Researcher: The target is YoeB, a toxin from the Patescibacteria group, or possibly one domain of it. Its sequence is: MMKIFLHPRFVKESDKLPKRIRTKLAFLLEVLAQNPFNDLLHTKKLAGDAAGFLSFRVTRDWRVIFYFQGKDTIEVLKVAHRKDVYK

The starting minibinder, 92 residues long, is: LPLNLSQKLPLPKRMRRFFRRLAARIEADPAGFTAGDIFDLYDDVFDGGDDDDDDGDDDEDEYNPHIFAAASRFYQANGVRAFLRALRFNLQ

Modelled complex:
Amino acid sequence: MMKIFLHPRFVKESDKLPKRIRTKLAFLLEVLAQNPFNDLLHTKKLAGDAAGFLSFRVTRDWRVIFYFQGKDTIEVLKVAHRKDVYK
Amino acid sequence: LPLNLSQKLPLPKRMRRFFRRLAARIEADPAGFTAGDIFDLYDDVFDGGDDDDDDGDDDEDEYNPHIFAAASRFYQANGVRAFLRALRFNLQ
């Protein structure tokens, strides 16, 4: 079970989402804590300038960016459109 | 978690559409069905409104925002055959 810390940017961005997306996201964060590589998340390691970060899917077009902060902790940074993940 | 697919659920339009598409997808290729299909079909019905031809004007049909979690949890716990039976039971 991973500890999940939510960056203030992620909290602010997620508060703007429709309720059904926020509810889906809350479930996906529970899945993330249990197994960050669960198939449901479609977790990807990012490359290039974003190396060291990972993403998981919220919808087909929207990703959450996170990274491992030690062996037992994840910090969730932001919500990004898949075209903007490296920006 | 208020939703359990083992019980017959009241099905607003979008929930019924979601269940119908899931059942049809499983029937087409049960061996190929994965949790990703639940994700994709949920997005099509609830999130991808730009290609949605649902002419129902029930935007408040989102009263069951937990259906994604319930469907995902049921499938992962019970497998595809039990999931299809639960979907069909709810669609009766």

Where does it sit?

Modeller: Against a target surface that includes Arg20, Lys24, Phe27 and Leu40 on helices, Arg57 on a strand, and His42 and Arg60 in loops. All structures and binding effects here come from computation, not measurement.

Researcher: Binder Asp40, on helix 2, forms salt bridges with target Arg57 and Arg60, while binder His66, on helix 3, touches target Thr23. What is the expected effect of aspartate 40 to tyrosine with histidine 66 to threonine?

Modeller: Binding is expected to diminish, so the starting design remains our template. No reliable pose emerges. Losing an acid beside the arginines may contribute.

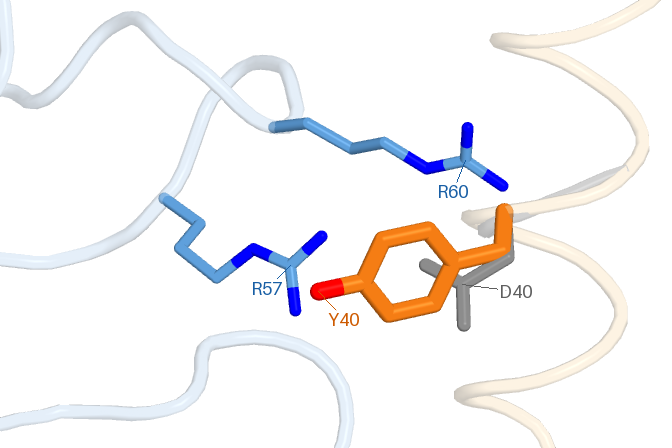
Aspartate 40 to tyrosine, overlaid on the template's pose near target Arg57 and Arg60, with the old side chain gray, the new orange and target residues blue. The close-ups each come from a single predicted structure, whose polar contacts are dashed; a bond that most other predictions lack is treated as absent in the text.

Researcher: Tell me whether histidine 66 to leucine with alanine 69 to leucine affects binding. The originals touch target Thr23 and Phe27, respectively.

Modeller: It seems to: predicted binding weakens. The binder's placement is uncertain, but leucine may be too bulky where alanine meets the target's ring.

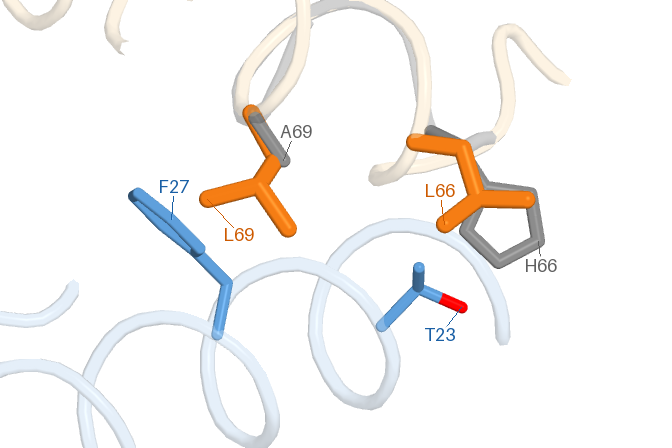
Leucines at 66 and 69, overlaid on the template's pose near target Thr23 and Phe27.

Researcher: Binder Phe46 lies against target Arg20 and hydrogen-bonds to it through the backbone; binder Glu62 has no consistent partner. Does phenylalanine 46 to lysine with glutamate 62 to glutamine weaken or strengthen the association?

Modeller: Weakens it, in the prediction, leaving no dependable pose. The lysine might repel target Arg20.

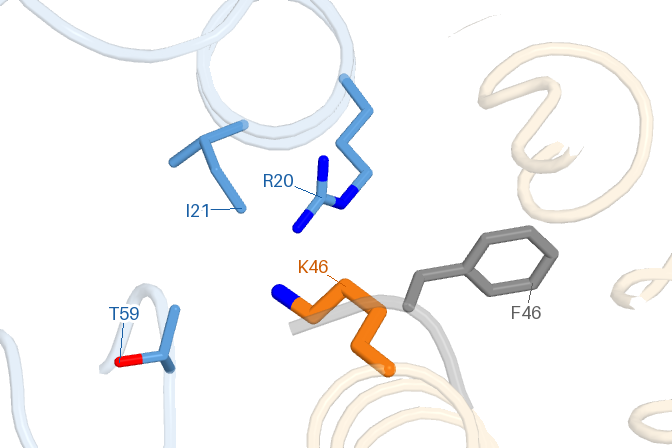
Phenylalanine 46 to lysine, overlaid on the template's pose near target Arg20, Ile21 and Thr59.

Researcher: Binder Phe39 rests on target Lys24, Arg57, Val58 and Thr59; binder Asp47 pairs with target Arg20 and touches Ile21. What should I expect from phenylalanine 39 to glutamine with aspartate 47 to glutamate?

Modeller: Greatly enhanced predicted binding, and this design becomes the template. Binder Gln39 hydrogen-bonds to target Lys24 and the Leu40 backbone. Binder Glu47 keeps the salt bridge and reaches target Thr59. Binder Ala35 and Gly36 also gain contacts, while Phe46 largely loses its hold. A polar amide probably suits this charged patch better than a ring, though either mutation could be responsible.

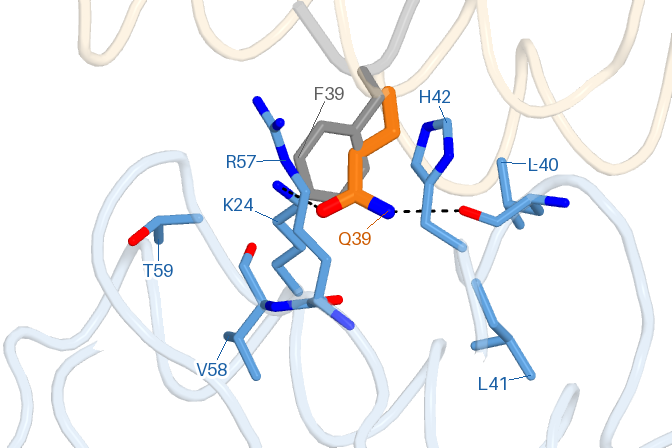
Phenylalanine 39 to glutamine, with target Lys24, Leu40 and Arg57.

Researcher: Binder Phe46 now only grazes target Arg20. Does phenylalanine 46 to leucine affect binding?

Modeller: It seems to: modelled binding weakens sharply. Leucine contacts target Arg20 and Lys24, but the binder shifts, and its Ala35 and Gly36 lose their contacts while others form. The ring may help set how helix 2 sits.

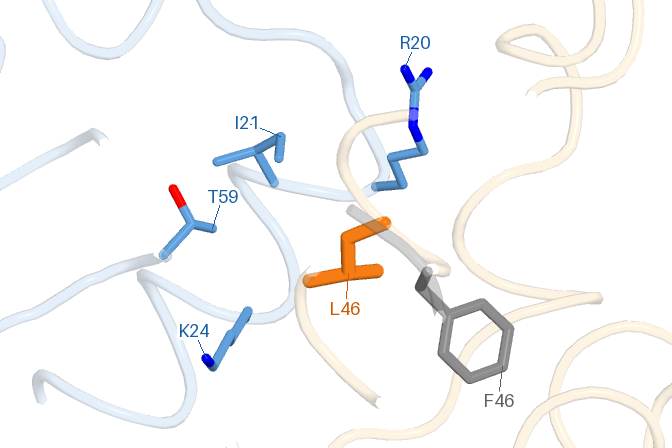
Phenylalanine 46 to leucine, with target Arg20 and Lys24.

Researcher: In this template, binder Asp40 bonds with target His42 and Arg57, and binder Glu47 with target Arg20. Does aspartate 40 to histidine with glutamate 47 to asparagine weaken or strengthen the association?

Modeller: It is predicted to weaken it greatly. The new residues hydrogen-bond to the same partners, but the salt bridges are gone, suggesting that charge matters beyond hydrogen bonding.

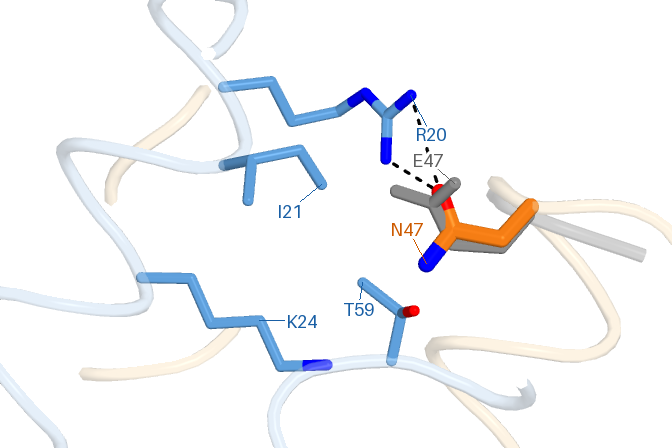
Glutamate 47 to asparagine, with target Arg20 and Thr59.

Researcher: Binder Tyr63 touches target Arg20, and binder Phe68 nestles among target Lys24, Phe27, Leu28 and Leu40. What is expected of tyrosine 63 to asparagine with phenylalanine 68 to leucine?

Modeller: Binding is expected to fall steeply. No pose is trustworthy, perhaps because the smaller side chains cannot replace the aromatic packing.

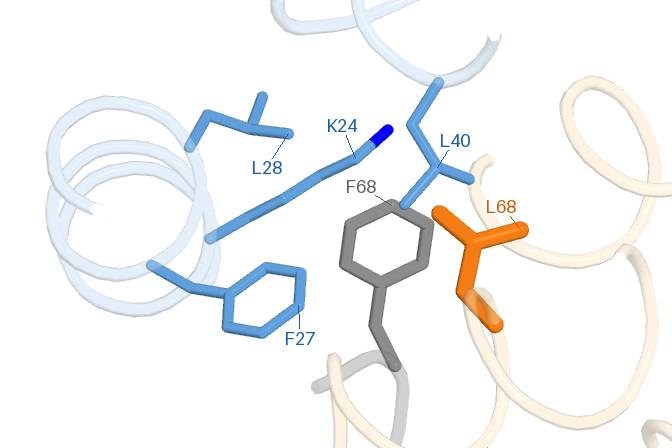
Phenylalanine 68 to leucine, with target Lys24, Phe27, Leu28 and Leu40.

Researcher: Binder Asp43 forms salt bridges with target Lys24 and Arg57 and bonds to the Arg60 backbone. Tell me whether aspartate 43 to threonine, with phenylalanine 68 to arginine, affects binding.

Modeller: It appears to: computed binding is far weaker, with no settled pose. Removing an acid and putting a positive charge into a largely hydrophobic patch could both hurt near target Lys24.

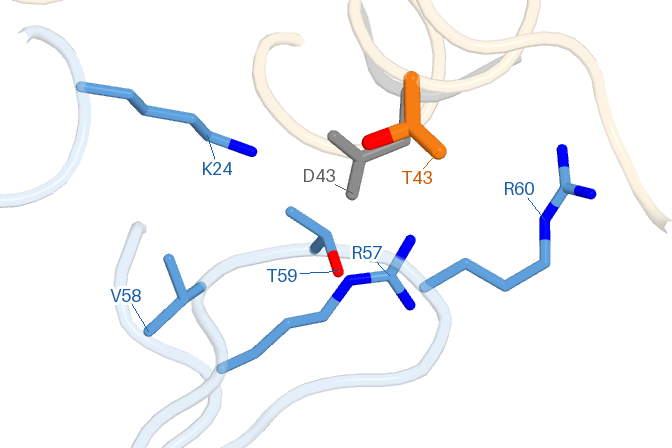
Aspartate 43 to threonine, overlaid on the template's pose near target Lys24, Arg57 and Arg60.

Researcher: Binder Ser72 sits against target Phe27 and Leu40. Does serine 72 to isoleucine weaken or strengthen the association?

Modeller: Weakens it greatly, as modelled. Isoleucine keeps those neighbours, but binder Ala35, Gly36 and Gln76 lose contacts with target Asp39, His42 and Asn38, respectively. The added bulk may wedge the surfaces apart.

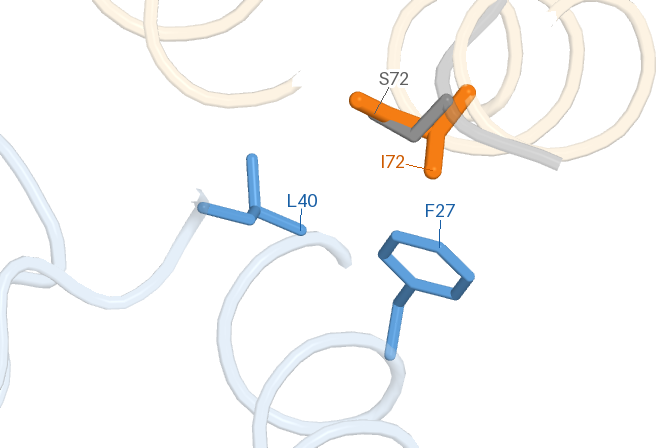
Serine 72 to isoleucine, with target Phe27 and Leu40.

Researcher: Binder Gln76 hydrogen-bonds to target Asn38. What is the expected effect of glutamine 76 to valine together with serine 72 to phenylalanine?

Modeller: Binding is expected to diminish greatly, and the binder cannot be placed reliably. Crowding at 72 is again plausible, and valine's side chain cannot hydrogen-bond.

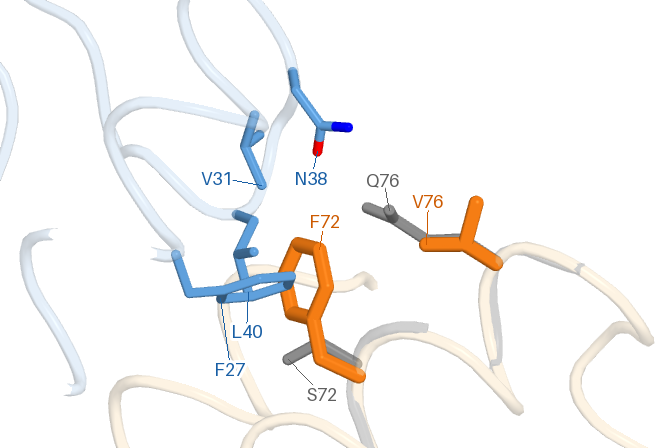
Phenylalanine at 72 and valine at 76, overlaid on the template's pose near target Phe27, Asn38 and Leu40.

Researcher: Does aspartate 40 to leucine with glutamine 76 to asparagine affect binding? That changes the partners of target His42, Arg57 and Asn38.

Modeller: It seems to: predicted binding drops sharply, without a clear pose. Leucine cannot form a salt bridge, and the shorter amide may not reach its partner.

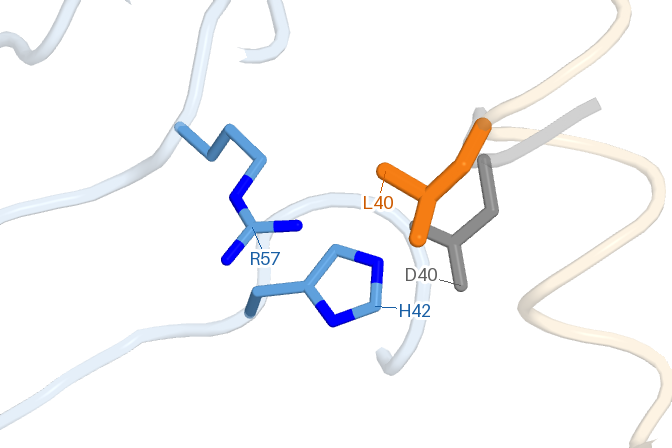
Aspartate 40 to leucine, with target His42 and Arg57.

Researcher: Binder Ala35 touches target Asp39 and Leu40. Does alanine 35 to leucine weaken or strengthen the association?

Modeller: Weakens it greatly, by prediction. Leucine keeps those contacts and binder Gln39 gains a bond to the target Arg57 backbone, but binder Gln76 lets go of target Asn38. This edge may have room only for a small side chain.

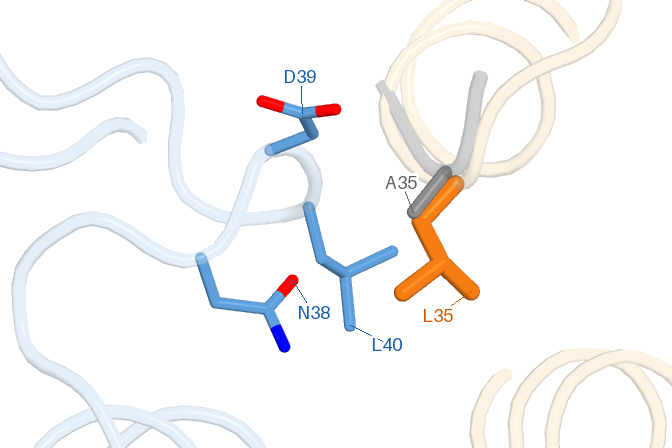
Alanine 35 to leucine, with target Asn38, Asp39 and Leu40.

Researcher: Binder Pro65 touches target Thr23, near the patch that binder Phe68 fills. What should proline 65 to isoleucine with phenylalanine 68 to isoleucine do?

Modeller: Expected binding is much diminished. Binder Ile65 reaches target Thr23, Lys24 and Phe27, but binder Ile68 merely brushes that phenylalanine, and binder Asp43, Tyr63 and Ser72 lose contacts. The missing ring is a likely cause, though it isn't isolated.

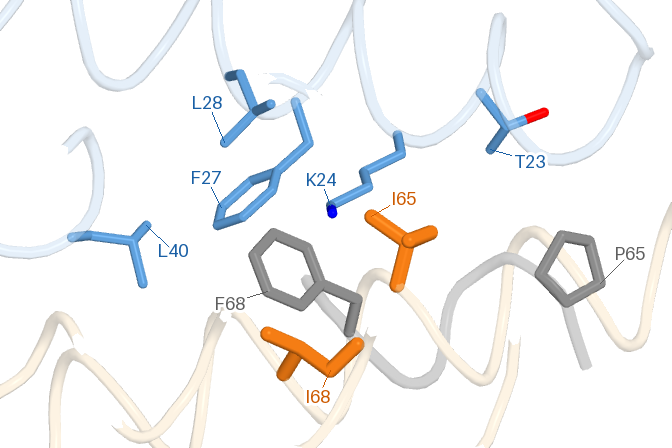
Isoleucines at 65 and 68, with target Thr23, Lys24, Phe27 and Leu40.

Researcher: Tell me whether proline 65 to valine alone, beside target Thr23, affects binding.

Modeller: It seems to: predicted binding improves, and this becomes the template. Valine lies against target Arg20, Thr23 and Lys24. Binder Asp61 now meets target Arg20 in place of binder Tyr63, and binder Glu62 engages target Lys19 and Thr23, though binder Phe68 loses target Leu28. Replacing rigid proline may let this end of helix 3 settle closer.

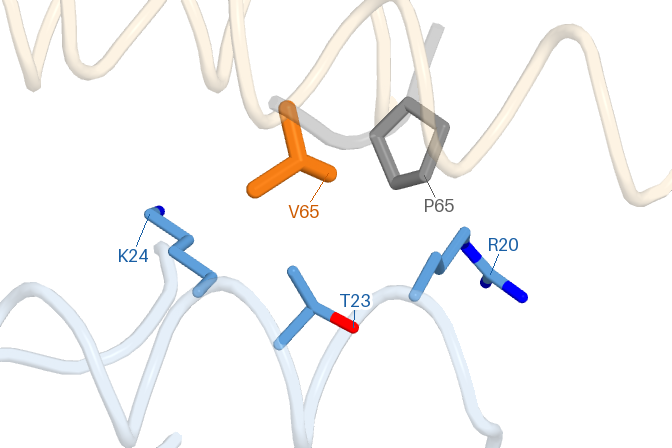
Proline 65 to valine, with target Arg20, Thr23 and Lys24.

Researcher: Binder Asp43 still bridges target Lys24 and Arg57, and binder Phe68 touches target Lys24, Phe27 and Leu40. Does aspartate 43 to glutamate with phenylalanine 68 to glycine weaken or strengthen the association?

Modeller: Weakens it greatly in the model, with no convincing pose. Glycine probably leaves a cavity and loosens the helix, so the longer acid can't be judged separately.

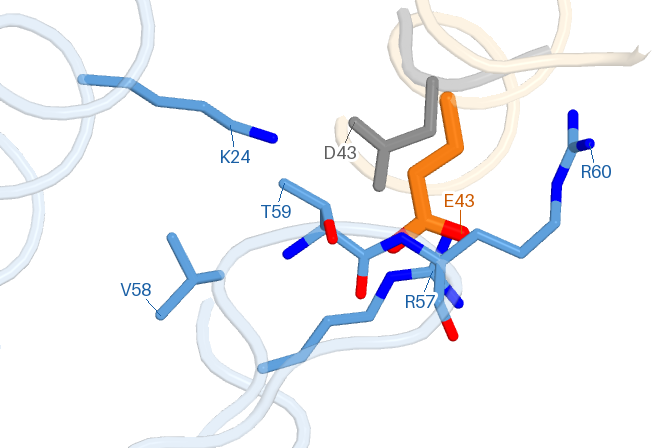
Aspartate 43 to glutamate, overlaid on the template's pose near target Lys24, Arg57 and Arg60.

Researcher: Binder Asp44 forms a salt bridge with target Arg60. What is the expected effect of aspartate 44 to glutamate?

Modeller: Essentially none is expected, so the template stays. Glutamate finds no steady partner, suggesting that this bridge contributes little.

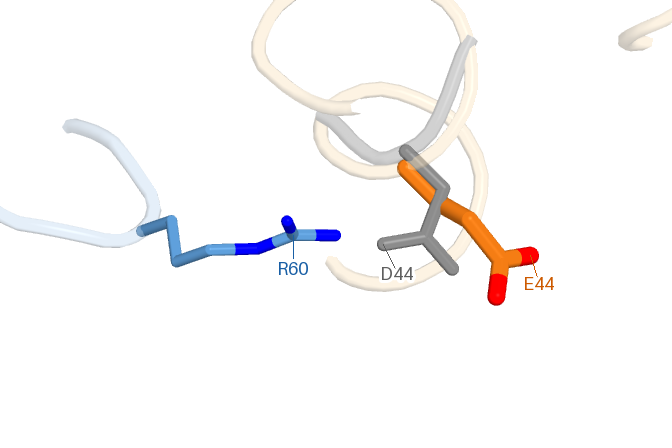
Aspartate 44 to glutamate, with target Arg60.

Researcher: Which design is best overall?

Modeller: The one carrying phenylalanine 39 to glutamine, aspartate 47 to glutamate and proline 65 to valine. It is predicted to bind far better than the start, with a confidently modelled interface. Its sequence is: LPLNLSQKLPLPKRMRRFFRRLAARIEADPAGFTAGDIQDLYDDVFEGGDDDDDDGDDDEDEYNVHIFAAASRFYQANGVRAFLRALRFNLQ

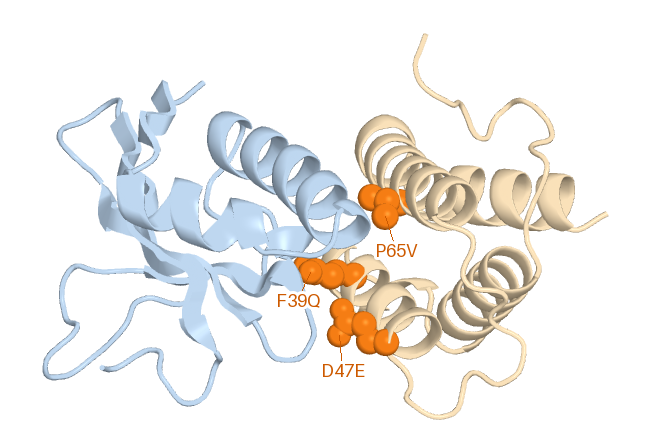
The final complex, with the target pale blue, the binder pale orange and the mutated side chains as orange spheres.

Researcher: What does this target want from a binder?

Modeller: On binder helix 2, the predictions favor a polar, acidic face toward the target's basic residues: glutamine at 39, aspartates at 40 and 43, and glutamate at 47, with phenylalanine retained at 46. On helix 3 they favor valine at 65, phenylalanine at 68 against target Phe27 and Leu40, and glutamine at 76 for target Asn38. Many of these preferences rest on paired mutations, so individual contributions are uncertain. The predictions argue against neutralizing those acids, removing either ring, or adding bulk at 35, 72 and possibly 69, even beside hydrophobic target residues.